The target was an FRG domain-containing protein from Acinetobacter baumannii.

Target sequence: MQQSQLAVYAQHYGVETRLLDWTKNPFVASYFACSHALKMNYDPNSKFCIWVLNSESITNELNQVLEVLDPPKGLNQHISHQQGVLTYTKNHIKIFNKFGTRPCLKDILKYYESGYRLLKITLGYELIVELFNYCNIHNFNACHLFRGANGAAMHTTDLLNFDDYKYPIED

Starting minibinder sequence: MSSLEDLVELIENDPELRKKFDKLSVKVKKDEDGKIVDLDITAKPKKPSDLIEFLKTDLGFAVPKSEFE

In silico complex, binder last:
């Protein structure tokens, strides 16, 4: 709680605010990828992706600009179920001197000879329906990942988008 | 050290990881010289469980969404 909440509360304009939300759970990652893809218009040429980050044995140089925050278990059961991990970009002066703008994580990793850590897996539209259902039957859906009425509302929205996607209006 | 050399070495030294990559029917991005440019793969798994089993491989974390989608 303290590390995650401190970073969120310290998010001010011009502060180190590059927080990315990751998960250690493949079902959670797949659910979020499918849920996002279901919000897009149906297109058989559409693609979606899952990003994989290797965070083991971060070098001293990379640690100057990138931190991995593993929230304490038991302080937030929703975070524990999602097995969430945050990455946090720091030392913006050094980064701005090199890039001149706010670079993405991929560019930061490449600059620090750590591009091998980041893998992008691109998947075709044909997997969205099957993968969403697979996550759902293993209880990885909004109802199980989020508390209360918000979870139920998100789950209902997912199911509506799923129906539209599975049964698109053909021309 | 190049991310491409590390990934290739990891795959070649681990037969179980190689089998998981084969099940994904992976295509890698290459430059004009035939060298692998980025760790950016296109996968066509035949079933969702093949992808889930690959993601369980100890490669790190996965992100479901971000500004770079």
């Amino acid at each position: 709680m303290q590390q995650s909440q401190l970073a969120v509360y310290a998010q001010h304009y011009g502060v180190e605010t590059r927080l990315l939300d990751w998960t250690k759970n493949p079902f959670v990652a797949s659910y979020f990828a499918c849920s996002h893809a279901l919000k897009m218009n149906y297109d058989p040429n559409s693609k979606f992706c899952i990003w994989v980050l290797n965070s083991e044995s971060i070098t001293n140089e990379l640690n100057q600009v990138l931190e991995v925050l593993d929230p304490p278990k038991g302080l937030n059961q929703h975070i524990s179920h999602q097995q969430g991990v945050l990455t946090y970009t720091k030392n913006h002066i050094k980064i701005f001197n090199k890039f001149g703008t706010r670079p993405c994580l991929k560019d930061i990793l490449k600059y620090y000879e750590s591009g091998y850590r980041l893998l992008k897996i691109t998947l075709g539209y044909e997997l969205i329906v099957e993968l969403f259902n697979y996550c759902n039957i293993h209880n990885f859906n909004a109802c199980h990942l989020f508390r209360g009425a918000n979870g139920a509302a998100m789950h209902t929205t997912d199911l509506l988008n799923f129906d539209d996607y599975k049964y698109p209006i053909e021309d | 050290m190049s991310s491409l050399e590390d990934l290739v070495e990891l795959i070649e030294n681990d037969p179980e990881l190689r089998k998981k990559f084969d099940k994904l029917s992976v295509k890698v991005k290459k430059d004009e010289d035939g060298k692998i440019v980025d760790l950016d793969i296109t996968a066509k798994p035949k079933k969702p469980s093949d992808l889930i089993e690959f993601l369980k491989t100890d490669l790190g974390f996965a992100v479901p969404k971000s500004e770079f989608e």

All structures and binding outcomes described here were computed, not measured.

One would expect the design carrying the binder edits S3E, I41V, F61G and E69Q to bind more weakly than its parent, the starting sequence. In the first helix, E3 only grazed target Y116, against which serine had packed. V41 kept its contacts on the second strand, G61 gave up light contacts around target W22, and Q69 stayed unengaged. The binder also shifted, losing the backbone hydrogen bond from its L39 to target K120. No single edit could be blamed, and the parent was kept.

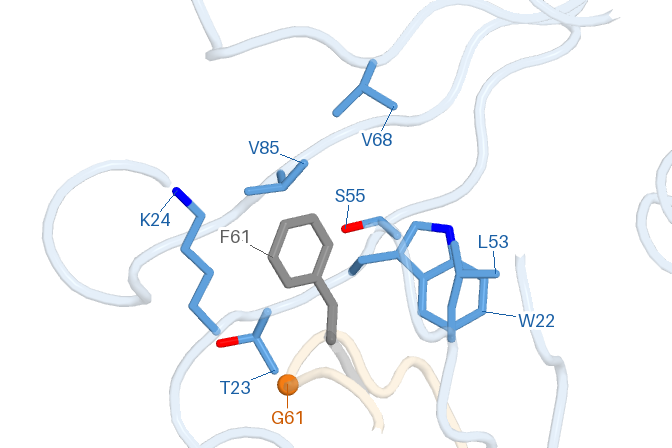
F61G near target W22, T23 and L53, with the old side chain in gray, the new one in orange and target residues in blue. Only one of the repeated predictions is pictured each time, with dashes for its possible hydrogen bonds; the discussion ignores those that don't recur across predictions.

Judged against the parent, A43M, L51E and L55E conferred greatly diminished predicted binding. No reliable complex emerged. In the third helix, L51 had rested on target L123 and L131, and L55 on target P26 and I50. Burying charges against such nonpolar residues is costly and was a plausible cause, although the edit to A43, which bonded to the target T122 backbone, may have contributed.

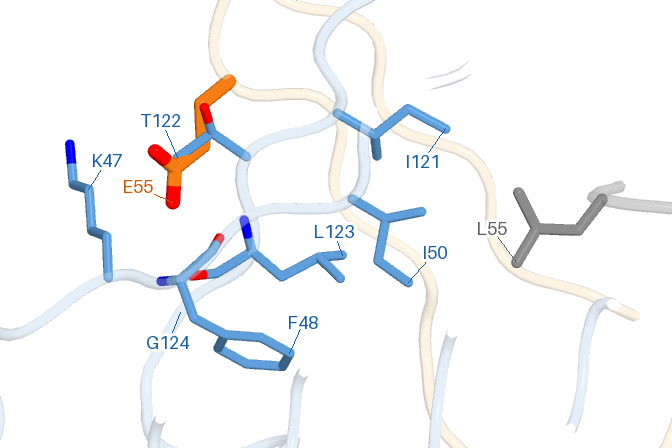
L55E overlaid on the parent's pose, near target I50, I121 and L123.

In this binder, D38A, L39W, L51E and F54Y sharply reduced predicted binding. The design could not be placed with confidence. Alanine could not keep the salt bridges from D38 to target K106 and K110, and tryptophan added bulk where L39 had met target Y116 and L119. The other edits put a charge and a hydroxyl into hydrophobic contacts. Any of these could have mattered.

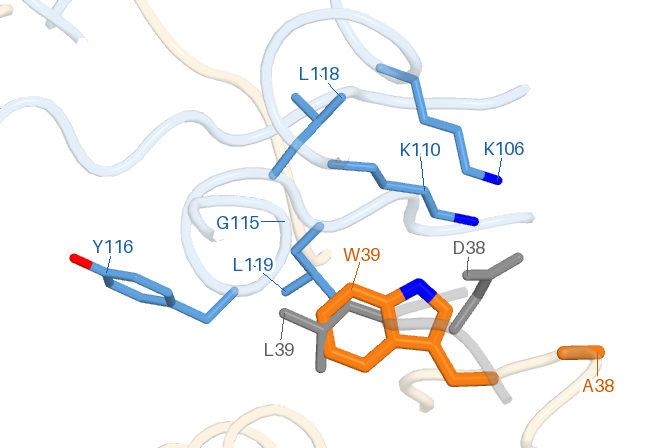
L39W and D38A overlaid on the parent's pose, near target K106, K110, Y116 and L119.

With E69L, modelled binding held roughly steady. Neither glutamate nor leucine made a lasting target contact from the binder's tail, which probably explained the indifference. The pose moved and binder F61 reached target L119, but the parent stayed.

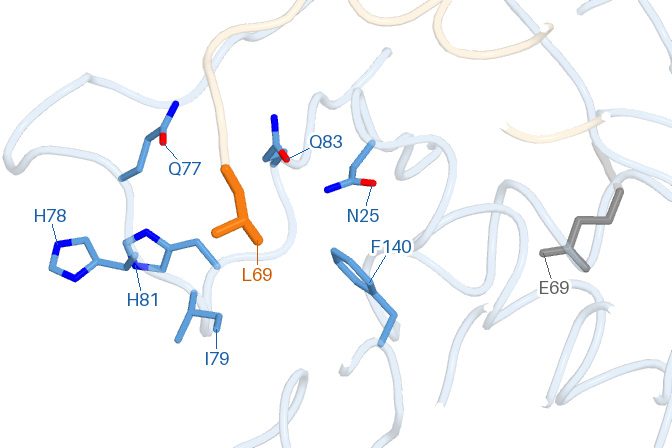
E69L near target Q77, H78 and I79, with the parent overlaid on the new pose.

One would expect the K56Y design to bind about as tightly as the parent. Lysine in the third helix had only brushed target P26, whereas the tyrosine ring packed against both P26 and F27. Binder L55 lost target I50 as the pose shifted, perhaps cancelling the gain. The edit was not kept.

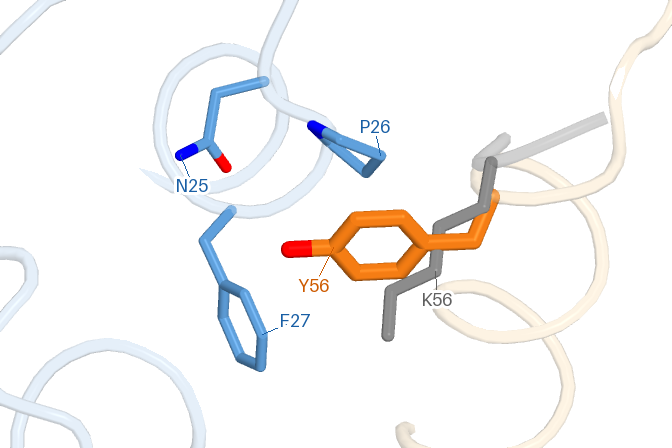
K56Y beside target N25, P26 and F27.

Relative to the parent, A43K, F54Y, L59F and E69M gave far weaker predicted binding. There was no dependable pose to inspect. F54 had packed on target L119 and I121, while A43 and L59 had made backbone hydrogen bonds to target T122 and N54. Added charge, polarity or bulk might have disturbed these sites, but the effects could not be separated.

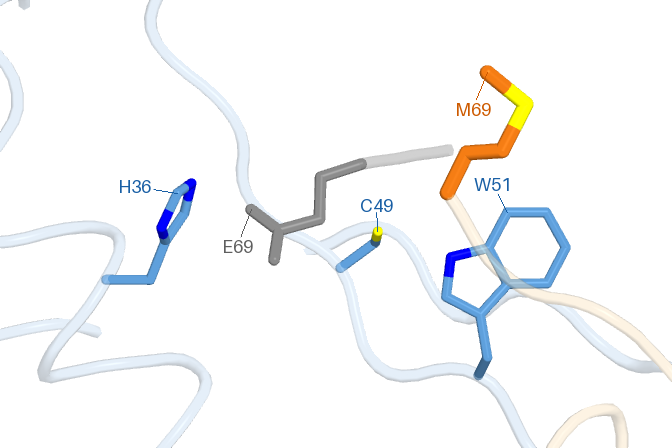
E69M overlaid on the parent's pose, near target H36, C49 and W51.

S3Y, A43Y and D58R left predicted binding essentially unaltered. Y3 packed on target N54 and Y116, and R58, like the aspartate, made no stable contact. Y43 kept the backbone bond to target T122 and added packing on I121, so this position had room for a large side chain. Losses along the same strand, at binder L39, D40 and I41, may have offset the gains. The parent was retained.

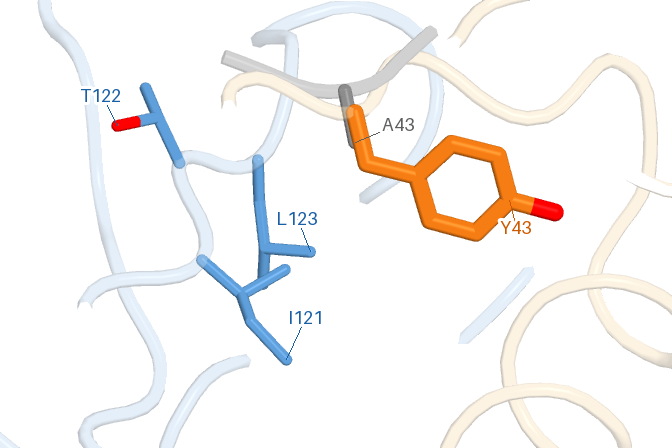
A43Y beside target I121, T122 and L123.

After L39F, A43E, L55H and E69Q, modelled binding dropped steeply. No trustworthy complex was found. The edits enlarged the residue that had faced target Y116 and L119, placed a charge on the strand paired with target T122, and set a polar ring where leucine had met target P26 and I50. Which of them mattered remained unresolved.

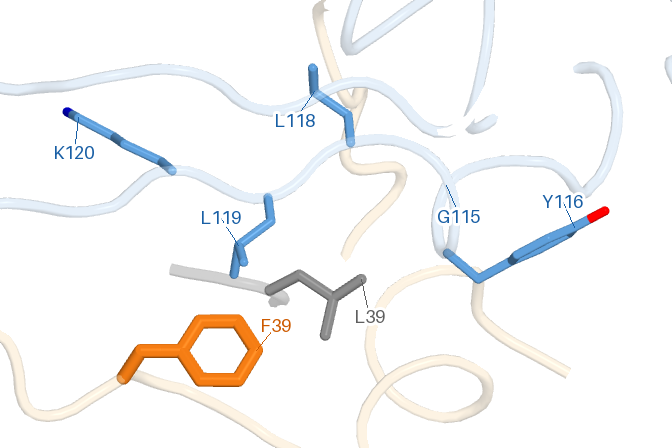
L39F overlaid on the parent's pose, near target Y116, L119 and K120.

One would expect the design with I52M, V63L and F68K to bind much more tightly than the parent. M52 kept isoleucine's partners, target P26, F27 and Y134, a nonpolar group well suited to a flexible methionine. On the third strand, L63 traded a faint contact with target W51 for packing on Q5 and L119, and K68 grazed target Q3. In the shifted pose, binder K44 and K56 gained packing on target E126 and P26, while binder S3, L39 and D40 lost contacts. The credit belonged to the set, and this design became the parent.

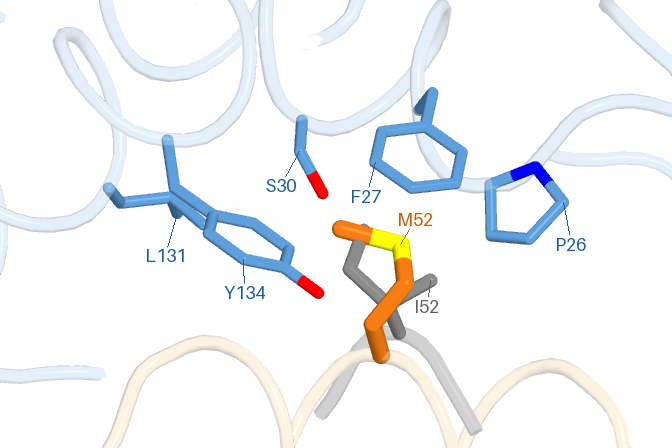
I52M among target P26, F27 and Y134.

Judged against the new parent, L4F, L55M and K68I conferred much poorer predicted binding. F4 only skimmed target Y116, where leucine had packed, and I68 lost lysine's light contact with target Q3. Binder K44 also left target E126. Yet M55 added target I50 and I121, and other hydrophobic contacts appeared, so the contacts did not explain the size of the loss. The edits were dropped.

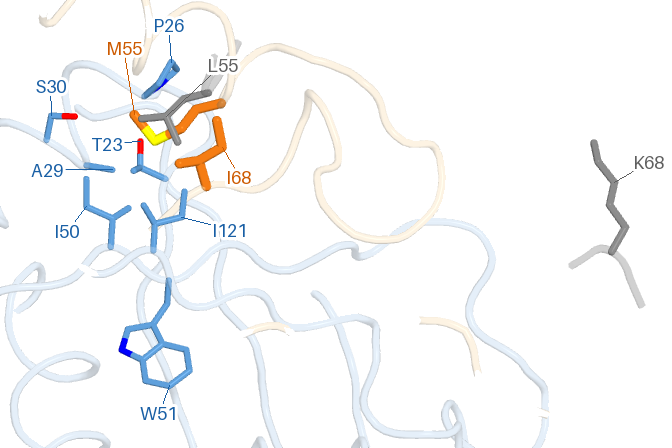
L55M and K68I, with target P26, I50, W51 and I121.

In this binder, K35N, D40E and P48A did not appreciably alter predicted binding. N35 lost a marginal loop contact with target E113, and the longer E40 packed on target K120. A48 kept proline's packing on target E130, L131 and Y134 and added a backbone hydrogen bond to E130, which alanine's free amide could allow. The parent stayed.

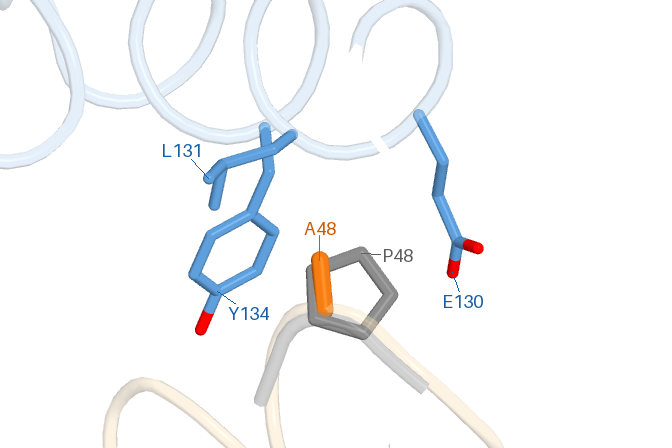
P48A beside target E130, L131 and Y134.

With F54V, modelled binding remained about level. The phenylalanine only grazed target I121 in this parent, so there was probably little to lose when valine withdrew from the interface. Binder L4 and I36 gained packing around target Y116 to L119, but the edit was not carried forward.

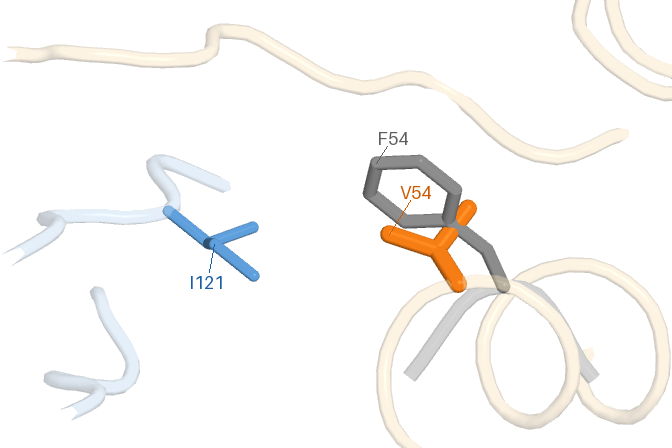
F54V near target I121.

One would expect the design with A43R, L51F, M52A and F61H to bind far more weakly than the parent. Its placement was uncertain. Alanine removed most of the side chain that had covered target P26, F27 and Y134, and phenylalanine may have crowded target L123 and L131. R43 brought a charge to the paired strand, while H61 replaced a residue with no stable contact. None was tested alone.

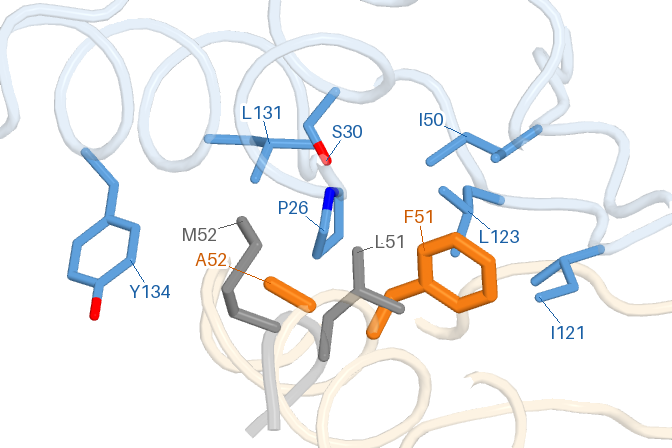
M52A and L51F overlaid on the parent's pose, near target P26, L123, L131 and Y134.

Compared with the parent, L55Y, F61W, K65V and K68E conferred diminished predicted binding. Y55 added target I50 and I121, and the previously unengaged loop position 61 now packed broadly around target W22, K24 and V85 and bonded to the L53 backbone. However, V65 and E68 lost the lysines' light contacts, and binder L4, K44 and K56 lost packing as the pose moved. The new contacts apparently did not compensate, and the parent was kept.

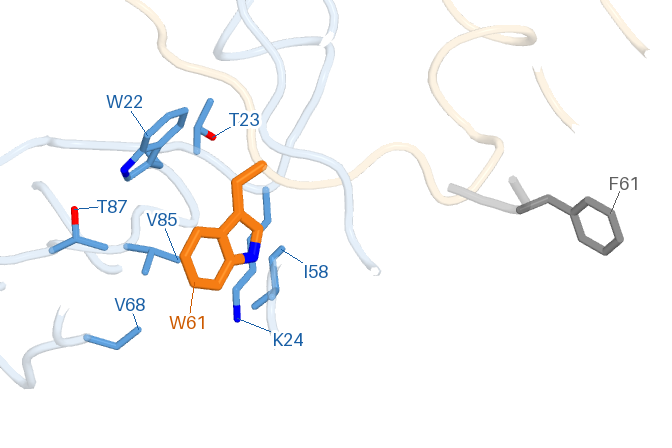
F61W near target W22, K24 and V85, with the parent overlaid on the new pose.

P64F boosted predicted binding. Proline on the third strand had packed on target Y116 and made a backbone hydrogen bond to N54. Phenylalanine sat elsewhere, packing on target K24, P26, I50 and V52 and pairing with the T23 backbone. Binder L63 also gained target W22 and K24, though binder L51 lost target L131. Proline lacks an amide hydrogen and fits poorly within sheets, so this edit probably eased strand pairing while supplying a ring for a largely nonpolar patch. This design became the parent.

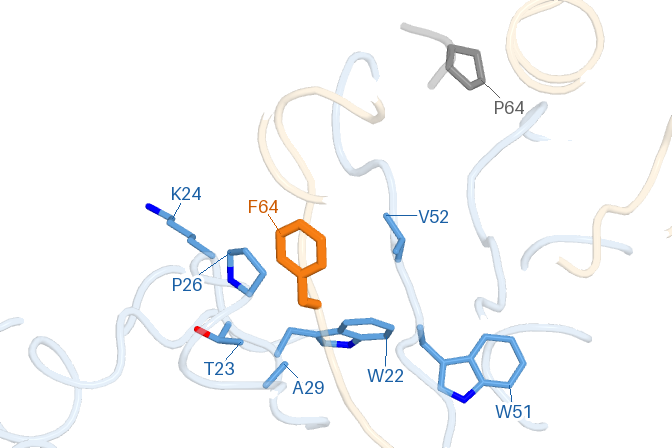
P64F near target T23, K24, P26 and V52, with the parent overlaid on the new pose.

With L4F, I41V, P48A and E67G, modelled binding rose. Leucine had packed only on target Y116, whereas F4 spread across V52, N54 and Y116 through L119. V41 kept its backbone bonds and added target L119, and A48 again bonded to target E130. G67 gave up its contacts with target W51 but stayed paired with C49. L4F and I41V had each appeared in a weaker design and P48A in a neutral one, so their value may have depended on context. All the edits were kept.

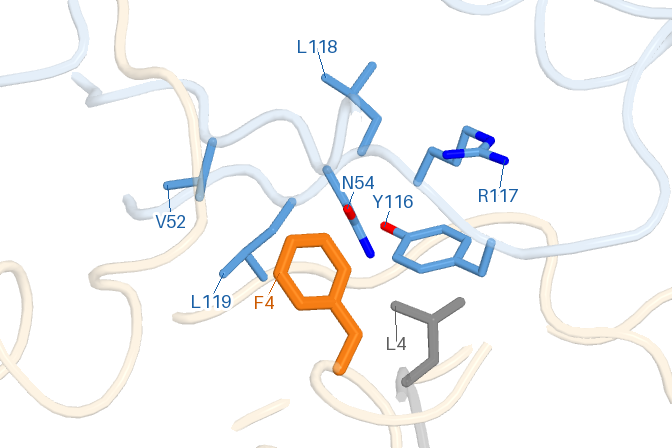
L4F near target V52, N54, Y116 and L119, with the parent overlaid on the new pose.

This design was the best overall, with a confidently modelled interface and much stronger predicted binding than the start. It carried L4F, I41V, P48A, I52M, V63L, P64F, E67G and F68K.

Final sequence: MSSFEDLVELIENDPELRKKFDKLSVKVKKDEDGKIVDLDVTAKPKKASDLMEFLKTDLGFALFKSGKE

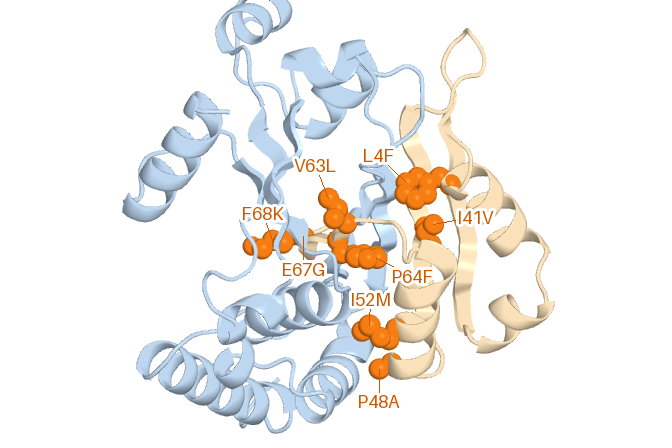
The whole final complex, with the target in pale blue, the binder in pale orange and side chains that differ from the start as orange spheres.

Against this target, the predictions favored backbone pairing supported by hydrophobic packing. Binder L39, V41 and A43 paired with target K120 and T122, with aliphatic side chains at 39 and 41 covering target L119 and I121 and an aspartate at 38 meeting target K106. Binder positions 63 to 67 paired with target L53, T23, W51 and C49, with leucine at 63 and phenylalanine at 64, the only gain traced to a single edit. In the third helix, small A48 and nonpolar L51, M52 and L55 covered target P26, F27, L123, L131 and Y134. An aromatic residue at position 4 suited the surface around target Y116 in the final combination.

The predictions argued against proline at binder position 64. Less directly, because these edits always came in groups, they disfavored replacing L39, L51 or L55, shrinking M52, or putting a charge at 43. Valine at 54, tyrosine at 56 and leucine at 69 made little difference, and extra contacts alone did not reliably signal better predicted binding.